A nanobody against a Spirochaetota cyclic nucleotide-binding domain-containing protein

The surface covered by the nanobody consisted mainly of β-strands, bordered by loops and one side of a helix, with aliphatic side chains lying among charged ones. It belonged to a cyclic nucleotide-binding domain-containing protein from Spirochaetota. All structures and binding outcomes described here were computed, not measured.

Target sequence: MAQRVLLYKANERIIEAGKLESRMYIILEGVVEISLSDRQNSVVVAELKKGDFFGEISLFNNSPRSATVTAVQDVKLAYIDNIDQLKAFLMRNPAFAAKMVHILAQRLAKTDAILMGKVSELNRLKLTRDV

Starting nanobody, the first template: QVQLQESGGGLVQPGGSLRLSCAASGSTLDDYRVGWYRQVPGKERELVATISSTDGARFADSARGRFTISRGNAKNTVYLQMNNLKPEDTAVYYCWSLKSGQYGPGTWGQGTQVTVSS

The predicted pose of the binder on its target:
């Protein structure tokens, strides 16, 4: 019944890395950026827009946020606080469920490609060192 | 897959202007987040300006009001217009891009030197 929607203005942080929060978000309008920080640097690793989602890893794993998410422009987000709410949402929205699986498969494939690149880099460095 | 080439750097006096270009090959940039970063020797790269895949522009405080970022008529080009340049703007400027909806480190260009000196 109640709509589960939040509004954020440009430059507002939606998720802060390291915090113990598990809320997942679905982008209804606008654009967000996802960044990773080490000590002194912040690196943007994704830009997501309408139809995308984020925060799902902490929802599934009950783990601290791995990344910071910031609104690039004014955004409108649906939110899901726990697995039971996610199940209910997906049952009502089977087209989104299919899209979510597709997106996760694409993200996994990109992660695998990055990993294979780093393995190849390591093997190249080992070969150079041994020669 | 996308390769980026920066151009338009050079030597300019304080108060002058430069227009940097970032040209992509292998793809267009119309569904990409594109950013300009700069690096002074001995320091980390810092963000200067970004343009989102939906053409929203954002600027670092040091650039706001002096710089603008735009896409060219050709879908493979992004520009950084730098006005009222100051000596502290001296750096190597890098173009960076990331396809919307994808996670990853993105793609960096080779960089172009900007020197602001009297």
């Amino acid at each position: 019944m109640a709509q589960r929607v939040l509004l954020y203005k440009a430059n507002e942080r939606i998720i802060e890395a390291g915090k113990l929060e598990s809320r997942m978000y679905i982008i209804l309008e606008g654009v967000v950026e996802i960044s990773l920080s080490d000590r002194q640097n912040s690196v943007v690793v994704a830009e997501l827009k309408k139809g995308d989602f984020f925060g799902e890893i902490s929802l599934f794993n009950n783990s601290p946020r791995s990344a910071t998410v910031t609104a690039v422009q004014d955004v409108k987000l649906a939110y899901i606080d726990n697995i039971d709410q996610l199940k209910a949402f997906l049952m009502r929205n089977p087209a989104f469920a299919a899209k979510m699986v597709h997106i996760l498969a694409q993200r996994l494939a990109k992660t695998d490609a990055i990993l294979m690149g780093k393995v190849s880099e390591l093997n190249r460095l080992k070969l150079t060192r041994d020669v | 897959q996308v390769q980026l080439q920066e151009s338009g750097g050079g030597l300019v006096q304080p108060g002058g202007s430069l227009r940097l270009s970032c040209a992509a090959s292998g793809s267009t940039l119309d569904d990409y987040r594109v950013g300009w970063y700069r690096q002074v020797p001995g320091k980390e790269r810092e963000l200067v300006a970004t343009i989102s895949s939906t053409d929203g522009a954002r600027f670092a405080d040091s650039a706001r009001g002096r710089f603008t970022i735009s896409r060219g008529n050709a879908k493979n080009t992004v520009y950084l217009q730098m006005n009222n340049l100051k000596p502290e703007d001296t750096a190597v400027y890098y173009c960076w891009s990331l396809k919307s909806g994808q996670y990853g480190p993105g793609t960096w260009g080779q960089g172009t030197q900007v020197t602001v000196s009297s």

Residues are numbered sequentially along each chain, not by an antibody scheme. In the starting complex, Gly101 and Gly104 of the binder's CDR3 made backbone hydrogen bonds with target strand residues Glu47 and Val45, while binder Trp96, Leu98 and Tyr103 lay against the same strand. In CDR1, Asp31 paired with target Lys49, and Arg33 with target Glu33 and Glu47. CDR2 made contact through Ser53, Thr54 and Arg58.

Variant 1. Against the template, T54R/Y103K lost heavily on predicted affinity. Binder Thr54 had touched target Val31 and hydrogen-bonded to Gln73, while binder Tyr103 had nestled among target Ile34, Ala46, Leu48 and Arg107. The variant could not be placed reliably. A lysine would plausibly suit that largely nonpolar, arginine-flanked site poorly, but either replacement could have been responsible.

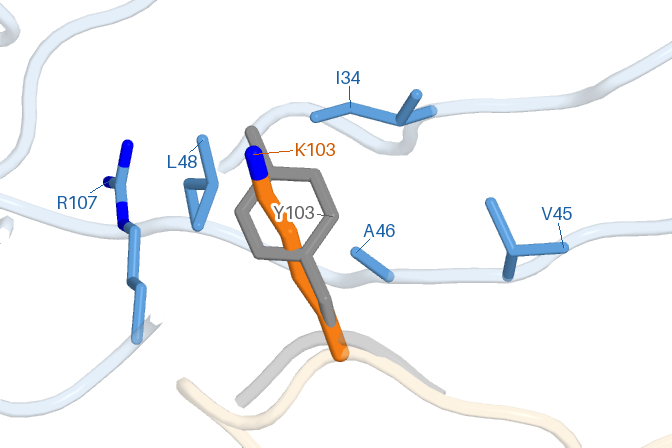
Y103K is shown with target Ile34, Ala46, Leu48 and Arg107, with the old side chain gray, the new one orange and target residues blue. These views use one predicted model apiece and draw its polar contacts as dashes; the text follows the consensus of the predictions, so the two can differ.

Variant 2. Calculations indicated that G104D disfavored complex formation. The CDR3 glycine had bonded to the backbone of target Val45, and no dependable binding mode emerged with aspartate. A carboxylate may have been costly to desolvate near target Val45 and Ile114.

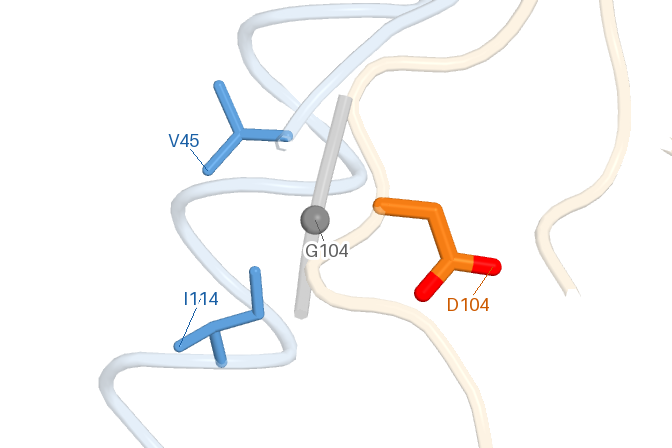
G104D is laid onto the template's pose beside target Val45 and Ile114.

Variant 3. With S53A applied, predicted binding was greatly reduced. Ser53 in CDR2 had hydrogen-bonded to target Glu47 through both backbone and side chain. The variant's placement was uncertain, but since alanine lacks only the hydroxyl, that group was probably an important partner for the carboxylate.

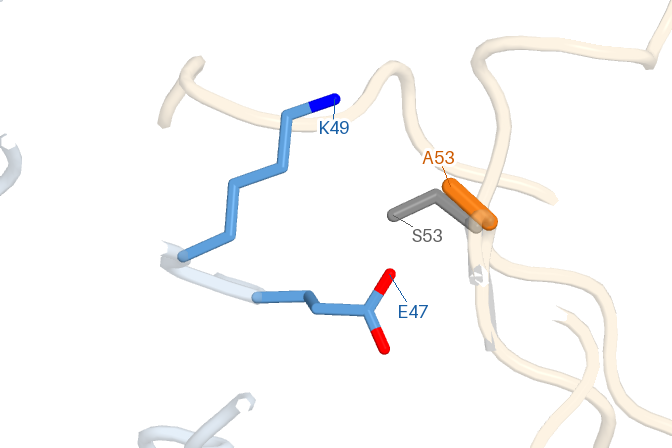
S53A is superimposed on the template's pose near target Glu47 and Lys49.

Variant 4. Per the model, S53R/W96Y sharply lowered affinity. It removed the same serine hydroxyl and shrank the CDR3 ring that had covered target Val44, leaving no well-defined complex. Loss of the serine might have sufficed, so the effect of the tyrosine remained unknown.

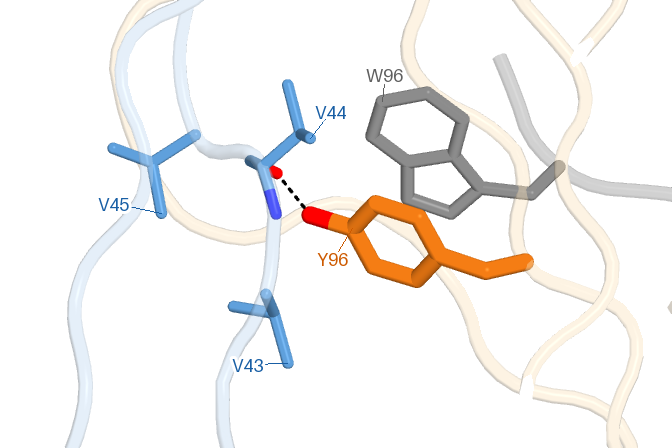
W96Y is shown with target Val43, Val44 and Val45.

Variant 5. The binder with G101F/Q102K was predicted to be a much weaker hit than the template. In CDR3, Gly101 had paired with the backbone of target Glu47, whereas Gln102 had only grazed that strand and target Lys110. No reliable arrangement was found. The phenyl ring may have crowded the backbone pairing, or the lysine may have been repelled by target Lys110.

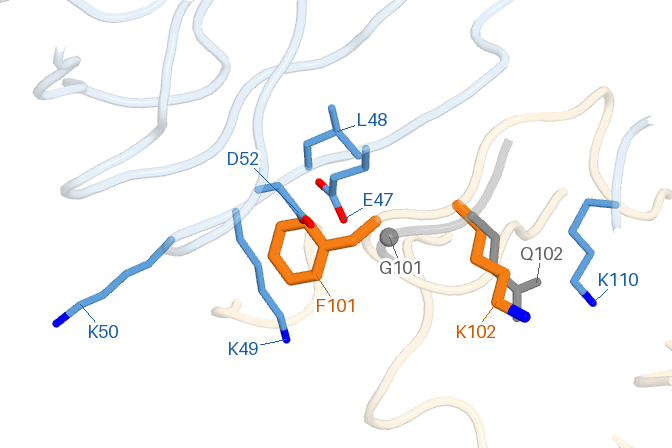
G101F/Q102K is laid onto the template's pose near target Glu47, Lys49, Asp52 and Lys110.

Variant 6. Relative to the template, R33Y/G104L made the modelled interaction stronger, and both replacements were carried forward. In CDR1, Tyr33 exchanged the arginine's salt bridges for a hydrogen bond to target Glu33 and still rested on target Val44 and Glu47. Binder Leu104 kept the backbone bond to target Val45 and reached Lys110. Elsewhere, binder Leu98 met target Val44 and binder Ser100 bonded to target Glu47, while binder Tyr103 left target Leu48. This comparison alone could not apportion the gain.

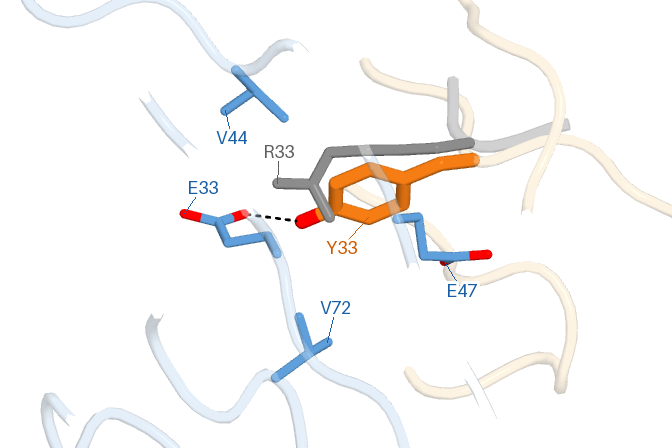
R33Y is shown with target Glu33, Val44, Glu47 and Val72.

Variant 7. Against the new template, Y33K lost substantially on computed affinity. The ring that had lain on target Val44 and Glu47 was gone, along with its hydrogen bond to target Glu33, and the variant's position was unresolved. Positive charge was evidently not enough beside these glutamates, perhaps because lysine offers less packing surface than tyrosine or arginine.

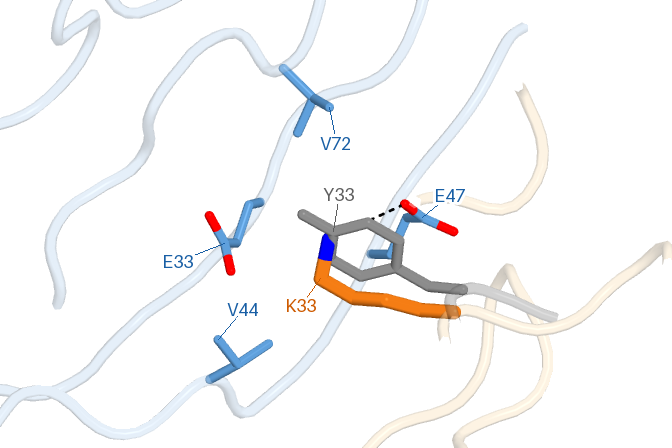
Y33K is shown beside target Glu33, Val44, Glu47 and Val72.

Variant 8. Calculations indicated that the reversion L104G favored complex formation, and it became the template. Glycine gave up the contact with target Lys110 but kept the backbone bond to Val45. Binder Tyr103 regained target Leu48 and binder Tyr33 settled against target Glu33, although binder Leu98 left target Val44. Glycine may have let CDR3 seat more closely. Only R33Y now differed from the start, which assigned the earlier gain to the tyrosine.

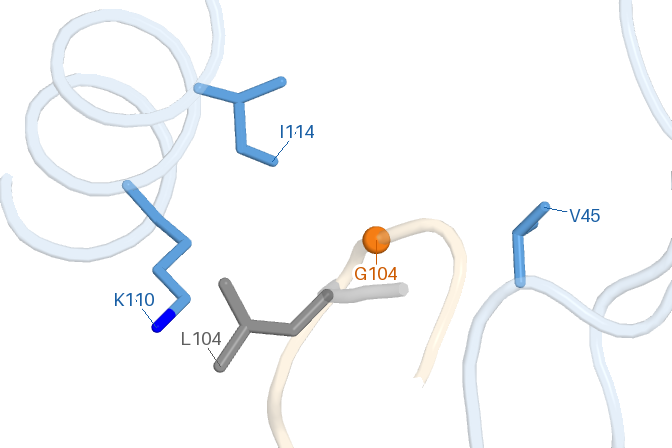
L104G is shown with target Val45, Lys110 and Ile114.

Variant 9. With G56T applied, binding was expected to be enhanced, and the replacement was kept. This CDR2 glycine had made no persistent contact, whereas threonine leaned on Val72 in a target loop. The small branched side chain probably extended the buried surface.

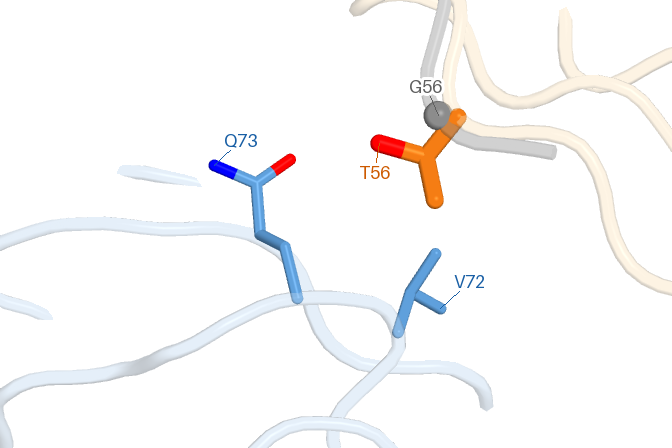
G56T is shown with target Val72 and Gln73.

Variant 10. Per the model, V34A did not appreciably alter affinity, and the template retained valine. Neither side chain at this CDR1 position engaged the target steadily. A hydrogen bond appeared between binder framework Tyr37 and the backbone of target Val44, without evident net benefit.

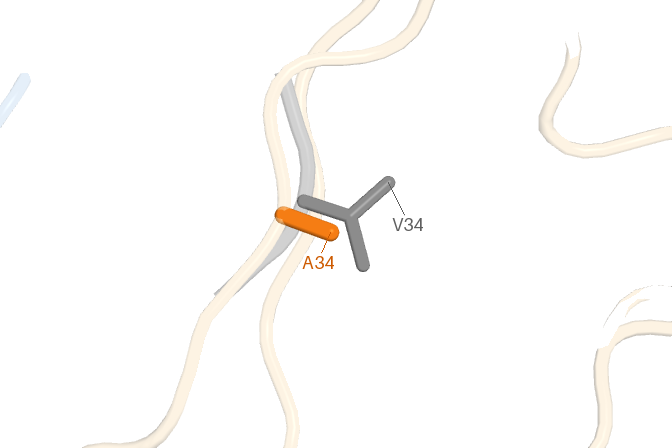
V34A is shown with no target residue close enough to be drawn.

Variant 11. The binder with Y32H was a comparable hit to the template in the prediction, and was not adopted. Neither ring at this CDR1 position made lasting contact with the target, consistent with the neutral result.

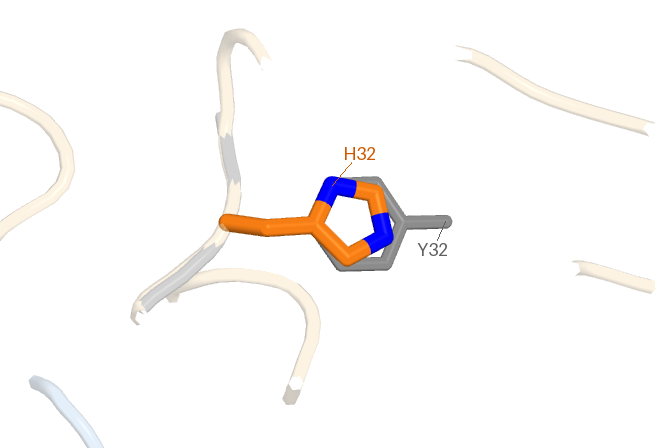
Y32H is shown without target residues, none being near enough to draw.

Variant 12. Relative to the template, T54Y made the predicted interaction far weaker. Binder Thr54 had combined contact with target Val31 and a hydrogen bond to Gln73, and no trustworthy complex was obtained with tyrosine. The rigid ring may have been too large for this part of the CDR2 interface.

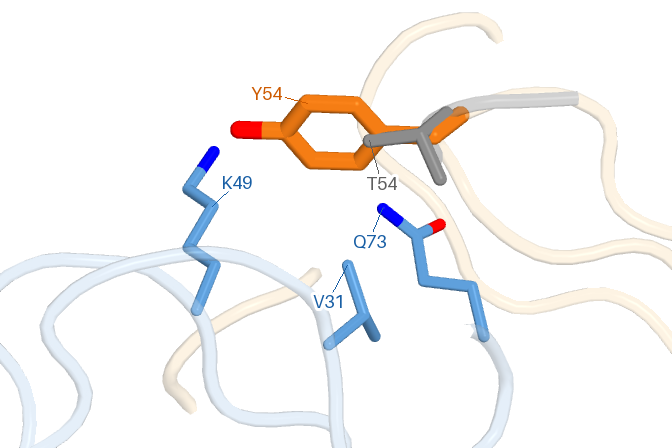
T54Y is shown with target Val31, Lys49 and Gln73.

Variant 13. Against the template, Y33I/T54E won on predicted affinity and took its place. Binder Ile33 stayed against target Glu33 and Glu47 but lost the tyrosine's hydrogen bond and its contact with Val44. Binder Thr50 now bonded to target Glu33, and binder Tyr37 to the backbone of target Val44. Binder Glu54 preserved the contacts with target Val31 and Gln73. Less favorably, binder Glu44 approached the like-charged target Asp38, and binder Leu98 left target Ala46. Compact packing by isoleucine may have helped, as may a negative charge near target Lys49, but neither replacement was tested alone.

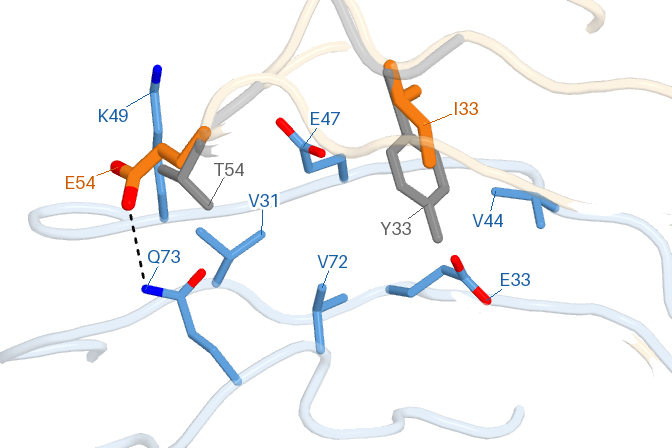
Y33I/T54E is shown with target Val31, Glu33, Val44, Glu47, Lys49 and Gln73.

Variant 14. Calculations indicated that S52R/Y103I strongly disfavored complex formation. Ser52 in CDR2 had only brushed target Val31, Glu47 and Val72, while binder Tyr103 had filled its site between strands and helix. The variant had no convincing placement. Crowding by arginine and loss of the aromatic ring were both plausible causes.

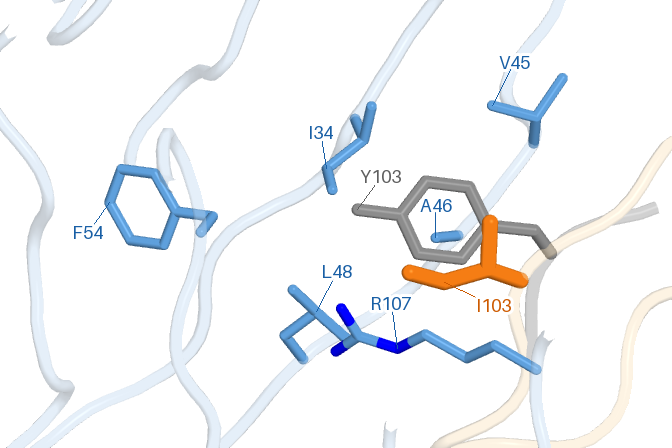
Y103I is shown with target Ile34, Ala46, Leu48, Phe54 and Arg107.

Variant 15. With L98F/Y103M applied, computed binding was greatly reduced. In CDR3, Phe98 spread from target Val45 onto Val44 and Ala46, whereas Met103 kept target Ala46 and Arg107 but lost Ile34 and Leu48. Incomplete filling of the tyrosine's site was a likely cause, although a penalty from phenylalanine could not be excluded.

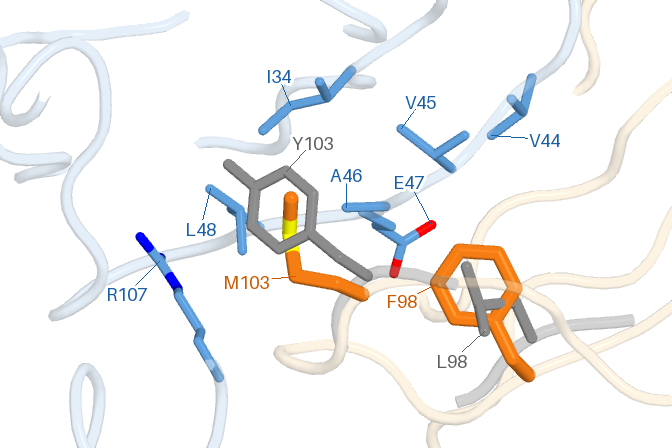
L98F/Y103M is shown with target Ile34, Val44, Val45, Ala46, Leu48 and Arg107.

Variant 16. Per the model, S52N lowered affinity by a wide margin. Unlike the lightly engaged serine, asparagine pressed against target Glu47 and hydrogen-bonded to it, and binder Leu98 recovered target Ala46. However, binder Glu44 and Thr50 lost their respective hydrogen bonds to target Asn41 and Glu33, and binder Glu54 left target Val31. The larger side chain seemed to gain its contact by displacing its CDR2 neighbors.

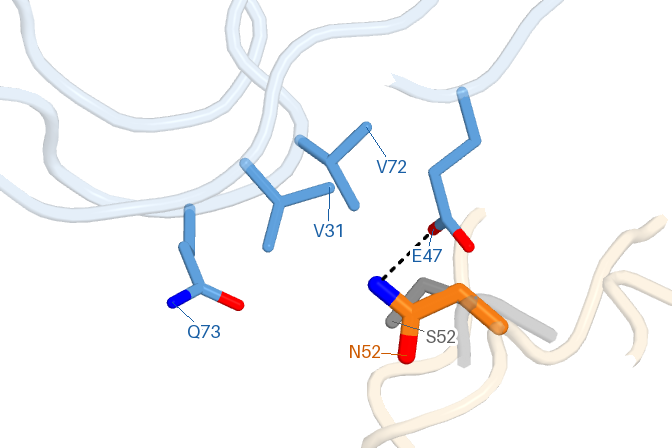
S52N is shown with target Val31, Glu47, Val72 and Gln73.

The best design was variant 13, which carried R33I/T54E/G56T relative to the start. It was predicted to bind far better than the starting nanobody, and its interface was modelled with confidence.

Final sequence: QVQLQESGGGLVQPGGSLRLSCAASGSTLDDYIVGWYRQVPGKERELVATISSEDTARFADSARGRFTISRGNAKNTVYLQMNNLKPEDTAVYYCWSLKSGQYGPGTWGQGTQVTVSS

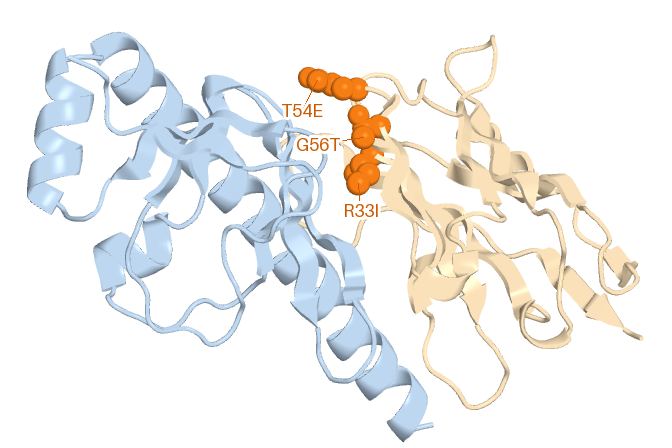
The whole final complex is shown with the target pale blue, the binder pale orange and the R33I/T54E/G56T side chains as orange spheres.

The predictions favored a binder whose CDR3 paired with the backbone of target Val45 and Glu47 through Gly104 and Gly101, with Trp96 and Leu98 covering the strand's valines. Binder Tyr103 occupied the site formed by target Ile34, Ala46, Leu48 and Arg107. Every variant lacking it fared much worse, although each carried a second replacement.

In the other binder loops, the predictions favored an uncharged packing residue at position 33 despite the neighboring target glutamates, a small serine at 52, the serine hydroxyl at 53 for target Glu47, and threonine at 56 for target Val72. At 54, either threonine or glutamate spanned target Val31 and Gln73. The predictions argued against lysine at 33, larger residues at 52, loss of the hydroxyl at 53, tyrosine at 54, and aspartate or leucine at 104. An added contact was no assurance of better predicted binding when it came at the expense of existing ones.